Engineer: How can a nanobody grip a mostly helical surface where greasy side chains lie among charged and polar ones? The target is a DUF4065 domain-containing protein from Adlercreutzia, possibly just one domain of it.

Target sequence: MFNYTAFDVSCHIVNTSIDANDPVSNLQLQKILYFVQVGYFSEKSKWLFEDDFEAWQYGPVVPGIYRLFSIWGGGKITRKPTAPHKQISSEDSCVIDPIIKVCRAKAPWALVEQAHAEGSPWKRTMDLRGDSAIISKDLISSAS

Starting nanobody: EVQLVESGGGLVQAGGSLRLSCVASGITLKGNVLAWYRQPPGNERDWVATIFAKITMYADSVKGRFTVSRDNAKNTLYLQMNSLEPEDTATYYCWDVTNDIWGQGTLVTVSS

Analyst: It has to cover nonpolar surface without stranding polar groups away from water. All structures and effects on binding here are computed predictions, not measurements. Residues are numbered sequentially along each chain, not by an antibody scheme.

At the start, the binder's V33 in CDR1 and V97 in CDR3 lie against target P98 and V102. Its CDR2 residues F52, I55 and M57 gather around target F35, while framework K63 forms a salt bridge with target E113.

Engineer: What does A53G do in CDR2?

Analyst: It ranks worse than the starting design, which stays. Either residue only grazes target S42, but binder K54 loses its hydrogen bond to the target's S142 backbone, and binder I55 leaves target Q114. Glycine may loosen the loop.

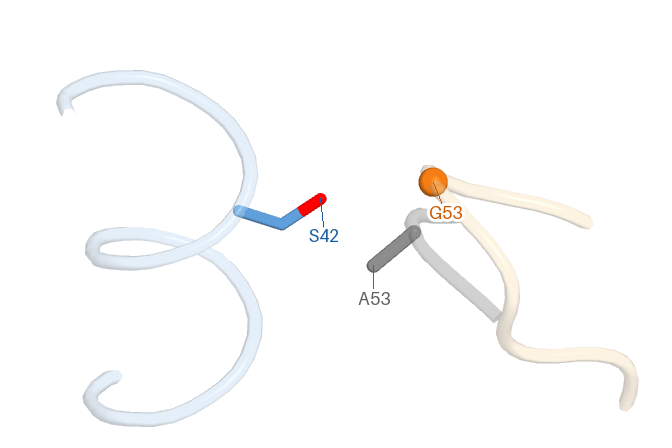
A53G near target S42, with the old side chain in gray, the new one in orange and target residues in blue. Only one of the repeated predictions is pictured each time, with dashes for its possible hydrogen bonds; only those that persist from model to model count as bonds in the text.

Engineer: And M57F, further along CDR2?

Analyst: The modelled interaction gets far stronger, making this the best design so far. Phenylalanine keeps methionine's contacts with target F35, K106 and Q114 and adds L111. Binder F52 also gains target V102 and C103, and binder A53 settles against target S144, though binder W95 eases off target K101. The rigid ring probably fills this nonpolar patch better than a flexible chain does.

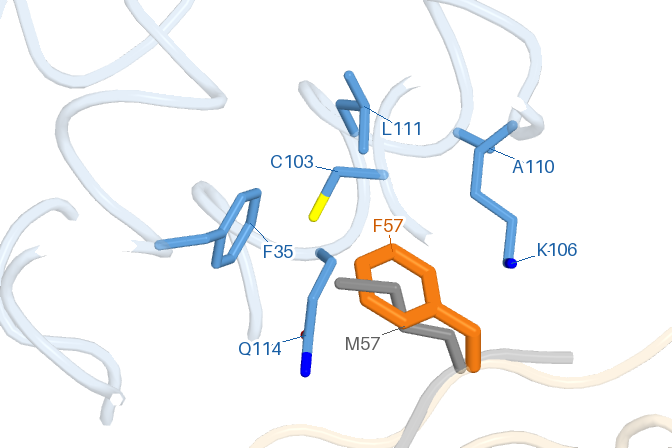
M57F among target F35, K106, L111 and Q114.

Engineer: With F57 carried forward, what about V33T in CDR1?

Analyst: It underperforms badly in silico. Valine touches target P98, I99 and V102, whereas threonine keeps only P98. The two have similar shapes, so the likely cost is putting a hydroxyl where a methyl met nonpolar surface.

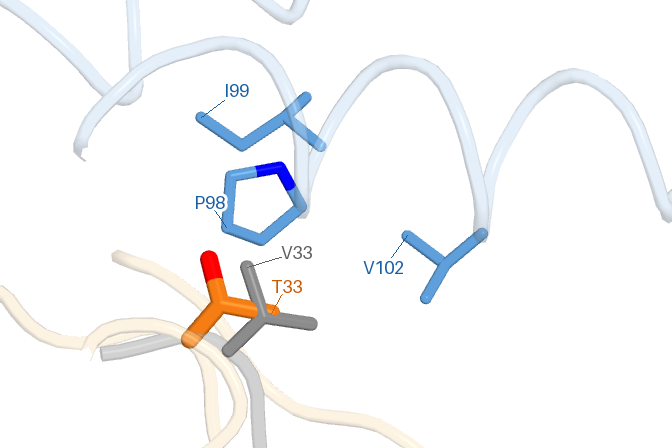
V33T facing target P98, I99 and V102.

Engineer: How does T98S fare in CDR3?

Analyst: It ranks about the same, and T98 stays. Both residues rest on target P98, suggesting that threonine's extra methyl adds little.

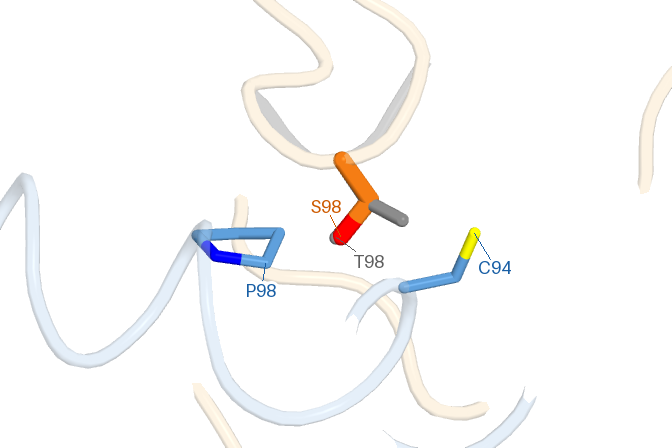
T98S beside target C94 and P98.

Engineer: What happens with A53G now that F57 is present?

Analyst: The predicted effect is strongly negative. Alanine now leans on target S144, and glycine gives that up for a glancing contact with S42. Both the missing methyl and a more flexible backbone could contribute.

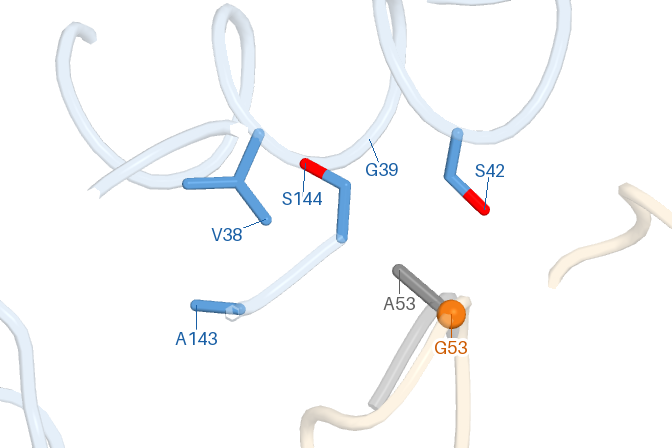
A53G with target S42, A143 and S144.

Engineer: And A53L?

Analyst: This variant ranks far worse than the best design so far. It cannot be placed reliably on the target, so there are no new contacts to interpret. Leucine may be too bulky for the spot beside target S144.

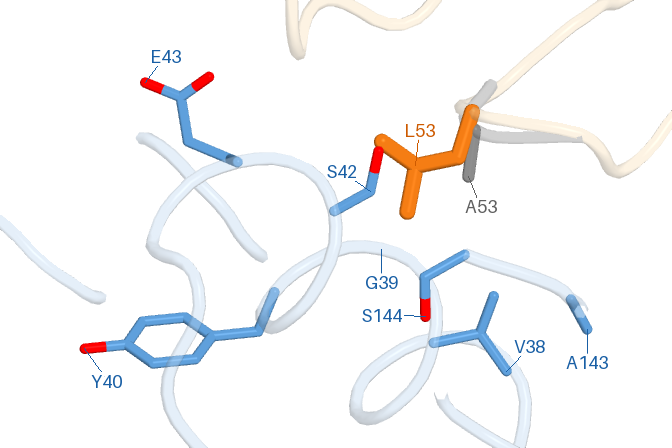
A53L laid onto the earlier design's pose, near target G39, S42, E43 and S144.

Engineer: What about A53Y?

Analyst: The modelled interaction gets much weaker. Tyrosine trades target S144 for G39, S42 and E43, with a hydrogen bond to E43. Meanwhile, binder K54 moves its hydrogen bond from the backbone of target S142 to that of S144 and loses contact with A143. Disturbing that neighbour may cost more than the ring gains.

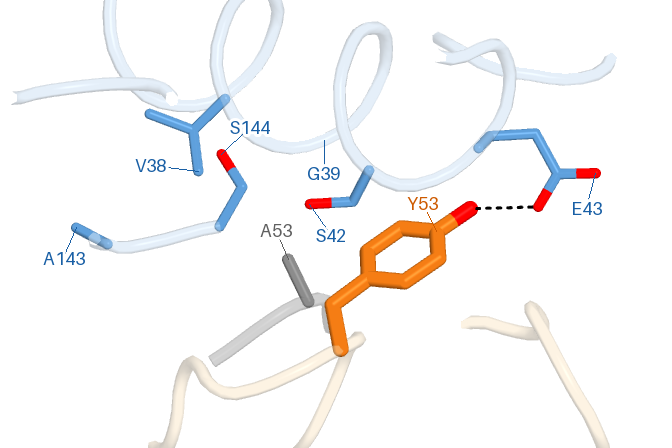
A53Y alongside target G39, S42, E43 and S144.

Engineer: What does T50D do at the start of CDR2?

Analyst: It outperforms the best design so far in silico and takes its place. Threonine lay against target V102, while aspartate forms a salt bridge with target K106. Binder W47 and F57 already touch that lysine, so the carboxylate plausibly supplies a partner for a partly covered positive charge.

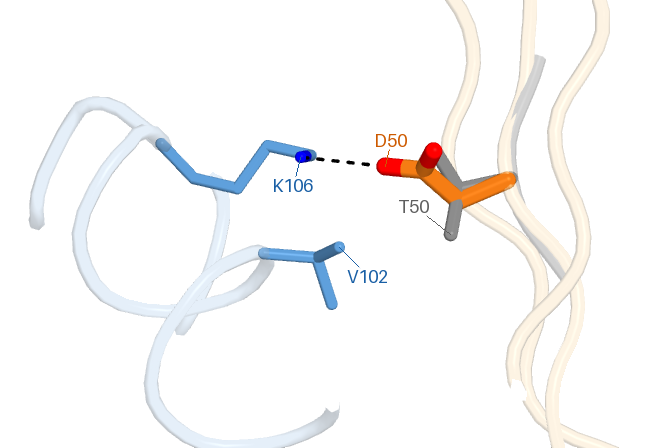
T50D with target V102 and K106.

Engineer: Building on D50 and F57, how does G31A in CDR1 do?

Analyst: The predicted effect is neutral, so G31 stays. Alanine turns a faint touch on target E43 into a fuller contact, but a methyl may have little to offer a charged side chain.

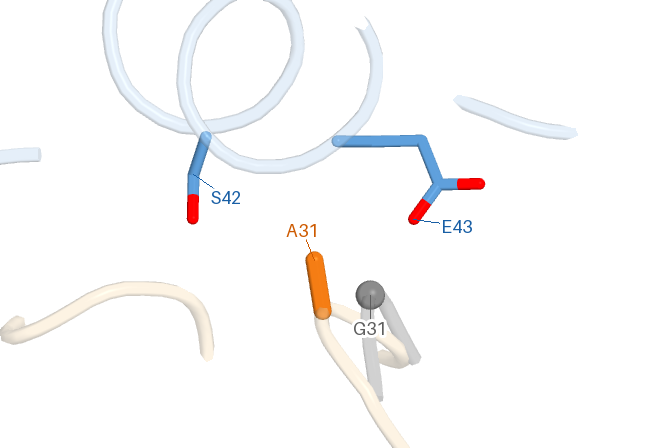
G31A near target S42 and E43.

Engineer: And W95E in CDR3?

Analyst: Its ranking is essentially unchanged, and the edit is not kept. Tryptophan only brushes target K101 by now, and glutamate finds no lasting contact. Having an opposite charge nearby does not guarantee a salt bridge.

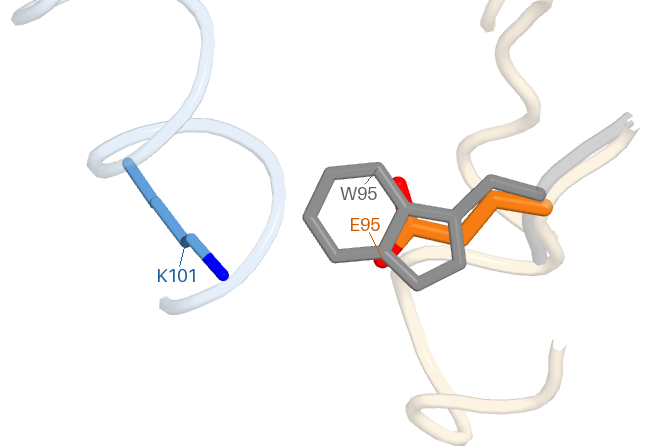
W95E near target K101.

Engineer: What comes of I55T in CDR2?

Analyst: It underperforms in silico by a wide margin. Isoleucine nestles against target F35, V38 and Q114, whereas threonine merely skims S42 and S144. The nanobody shifts, picking up contacts with target G39, S42 and A110, but binder F52 loses target F35 and V102, and binder V33 loses target I99. The larger, nonpolar isoleucine seems to help seat the whole interface.

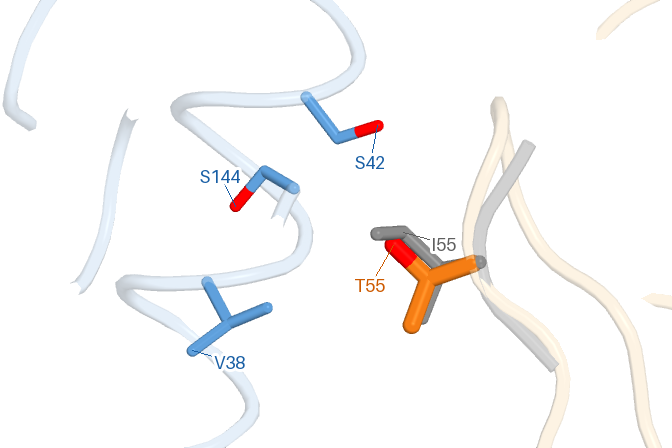
I55T with the old binder laid onto the new pose, near target V38, S42 and S144.

Engineer: How about V33I in CDR1?

Analyst: It ranks far worse. Isoleucine reaches the same target residues as valine: P98, I99 and V102. However, binder F52 and V97 both lose target V102, and binder T98 loses target P98. A new backbone hydrogen bond between binder K54 and target A143 does not compensate. The extra carbon may prop neighbouring side chains away from the helix.

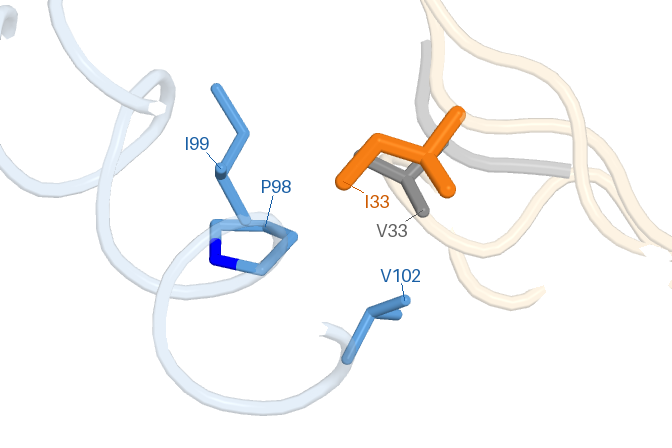
V33I against target P98, I99 and V102.

Engineer: What does A53N give in CDR2?

Analyst: A large negative predicted effect. Asparagine keeps alanine's contact with target S144 and adds hydrogen bonds to target S42 and the A143 backbone, while binder K54 loses its contact with A143. These contacts alone don't explain so large a drop.

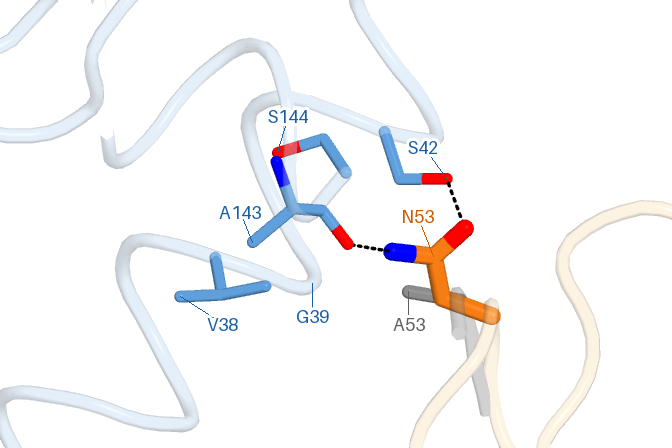
A53N among target S42, A143 and S144.

Engineer: And W95Q in CDR3?

Analyst: The modelled interaction holds about level, and W95 stays. The light touch on target K101 disappears, with nothing consistent in its place. Together with the glutamate variant, this suggests that the position contributes little in this design.

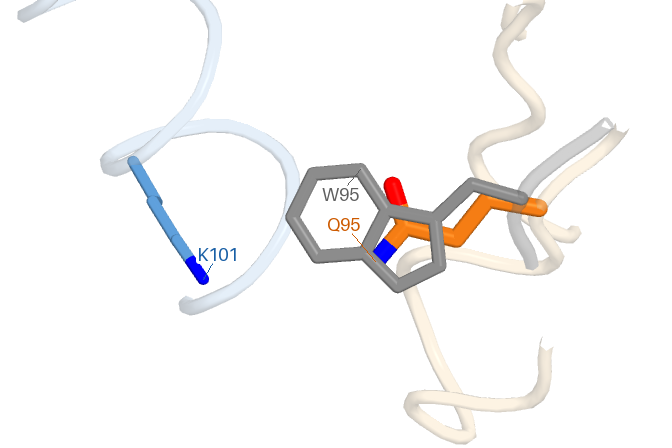
W95Q beside target K101.

Engineer: What happens with F57P in CDR2?

Analyst: The modelled interaction becomes far weaker. Proline retains target Q114 but gives up F35, K106 and L111. The binder repositions: its F52 loses target F35 and C103, its V33 loses target I99, and its D60 comes near the like-charged target E113. Fresh contacts with target A110 and K101 do not make up for this. Besides removing the aromatic ring, proline may distort the backbone.

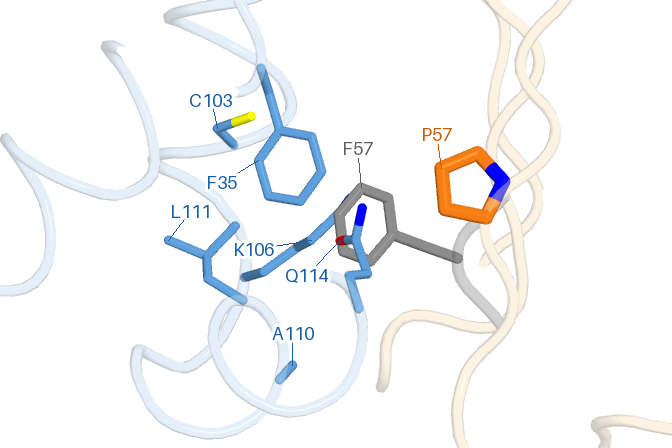
F57P amid target F35, K106, L111 and Q114.

Engineer: And F57D?

Analyst: It underperforms severely in silico. No dependable binding arrangement emerges, so the reason is an inference: a short, charged side chain is a poor substitute for a ring that covered target F35 and L111.

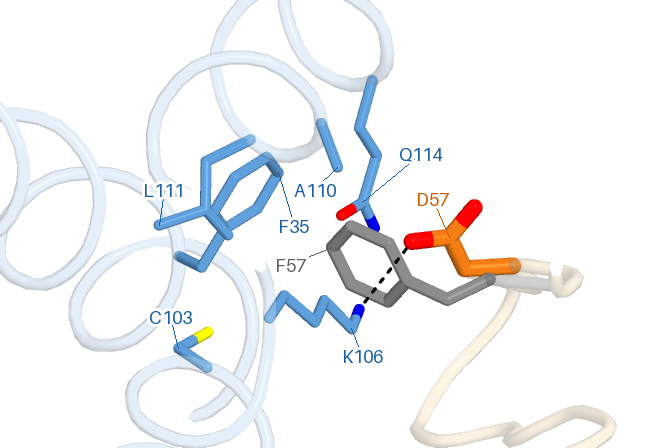
F57D with target F35, K106, L111 and Q114.

Engineer: How does V33L do in CDR1?

Analyst: It ranks far below the best design so far. Leucine still meets target P98, I99 and V102, but binder F52 loses target V102 and C103. Binder K54 gains a backbone hydrogen bond with target A143 and leaves S144. As with isoleucine, added bulk appears to spoil the fit around it.

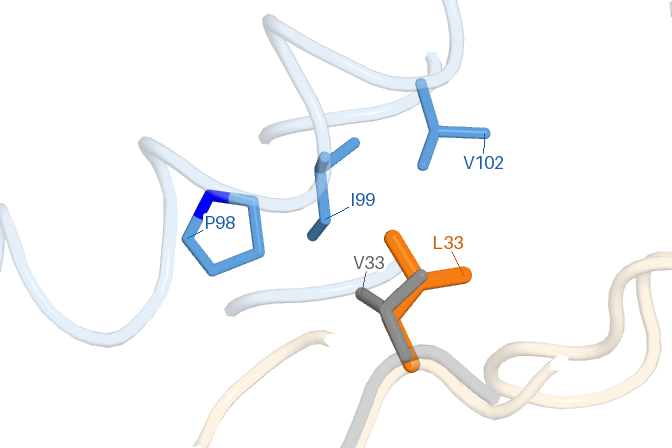
V33L next to target P98, I99 and V102.

Engineer: Which design comes out best overall?

Analyst: The one carrying M57F and T50D. It ranks far better than the start, and its interface is predicted with confidence.

Final nanobody: EVQLVESGGGLVQAGGSLRLSCVASGITLKGNVLAWYRQPPGNERDWVADIFAKITFYADSVKGRFTVSRDNAKNTLYLQMNSLEPEDTATYYCWDVTNDIWGQGTLVTVSS

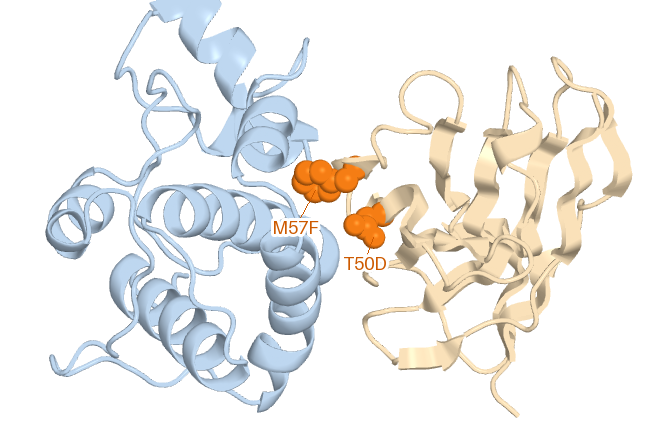
The whole final complex, with the target in pale blue, the binder in pale orange and the side chains from T50D and M57F as orange spheres.

Engineer: So what does this target want from a binder?

Analyst: The predictions favor a closely fitted nonpolar core, built mainly from CDR2. Binder F52, I55 and an aromatic F57 surround target F35, with F57 extending to target L111. Beside that core they favor paired charges: binder D50 with target K106, alongside the existing pair of binder K63 and target E113. Binder W47, F52, K54 and K63 are never edited, so their roles rest on contacts alone.

Size appears critical at binder positions 33 and 53. Valine is preferred at 33 over polar threonine and the larger isoleucine and leucine, and alanine at 53 over glycine and every bigger residue tried. Binder positions 31, 95 and 98 tolerate the edits made there. The predictions argue against threonine at 55, proline or aspartate at 57, and edits that gain a local contact while pulling neighbouring side chains off the target.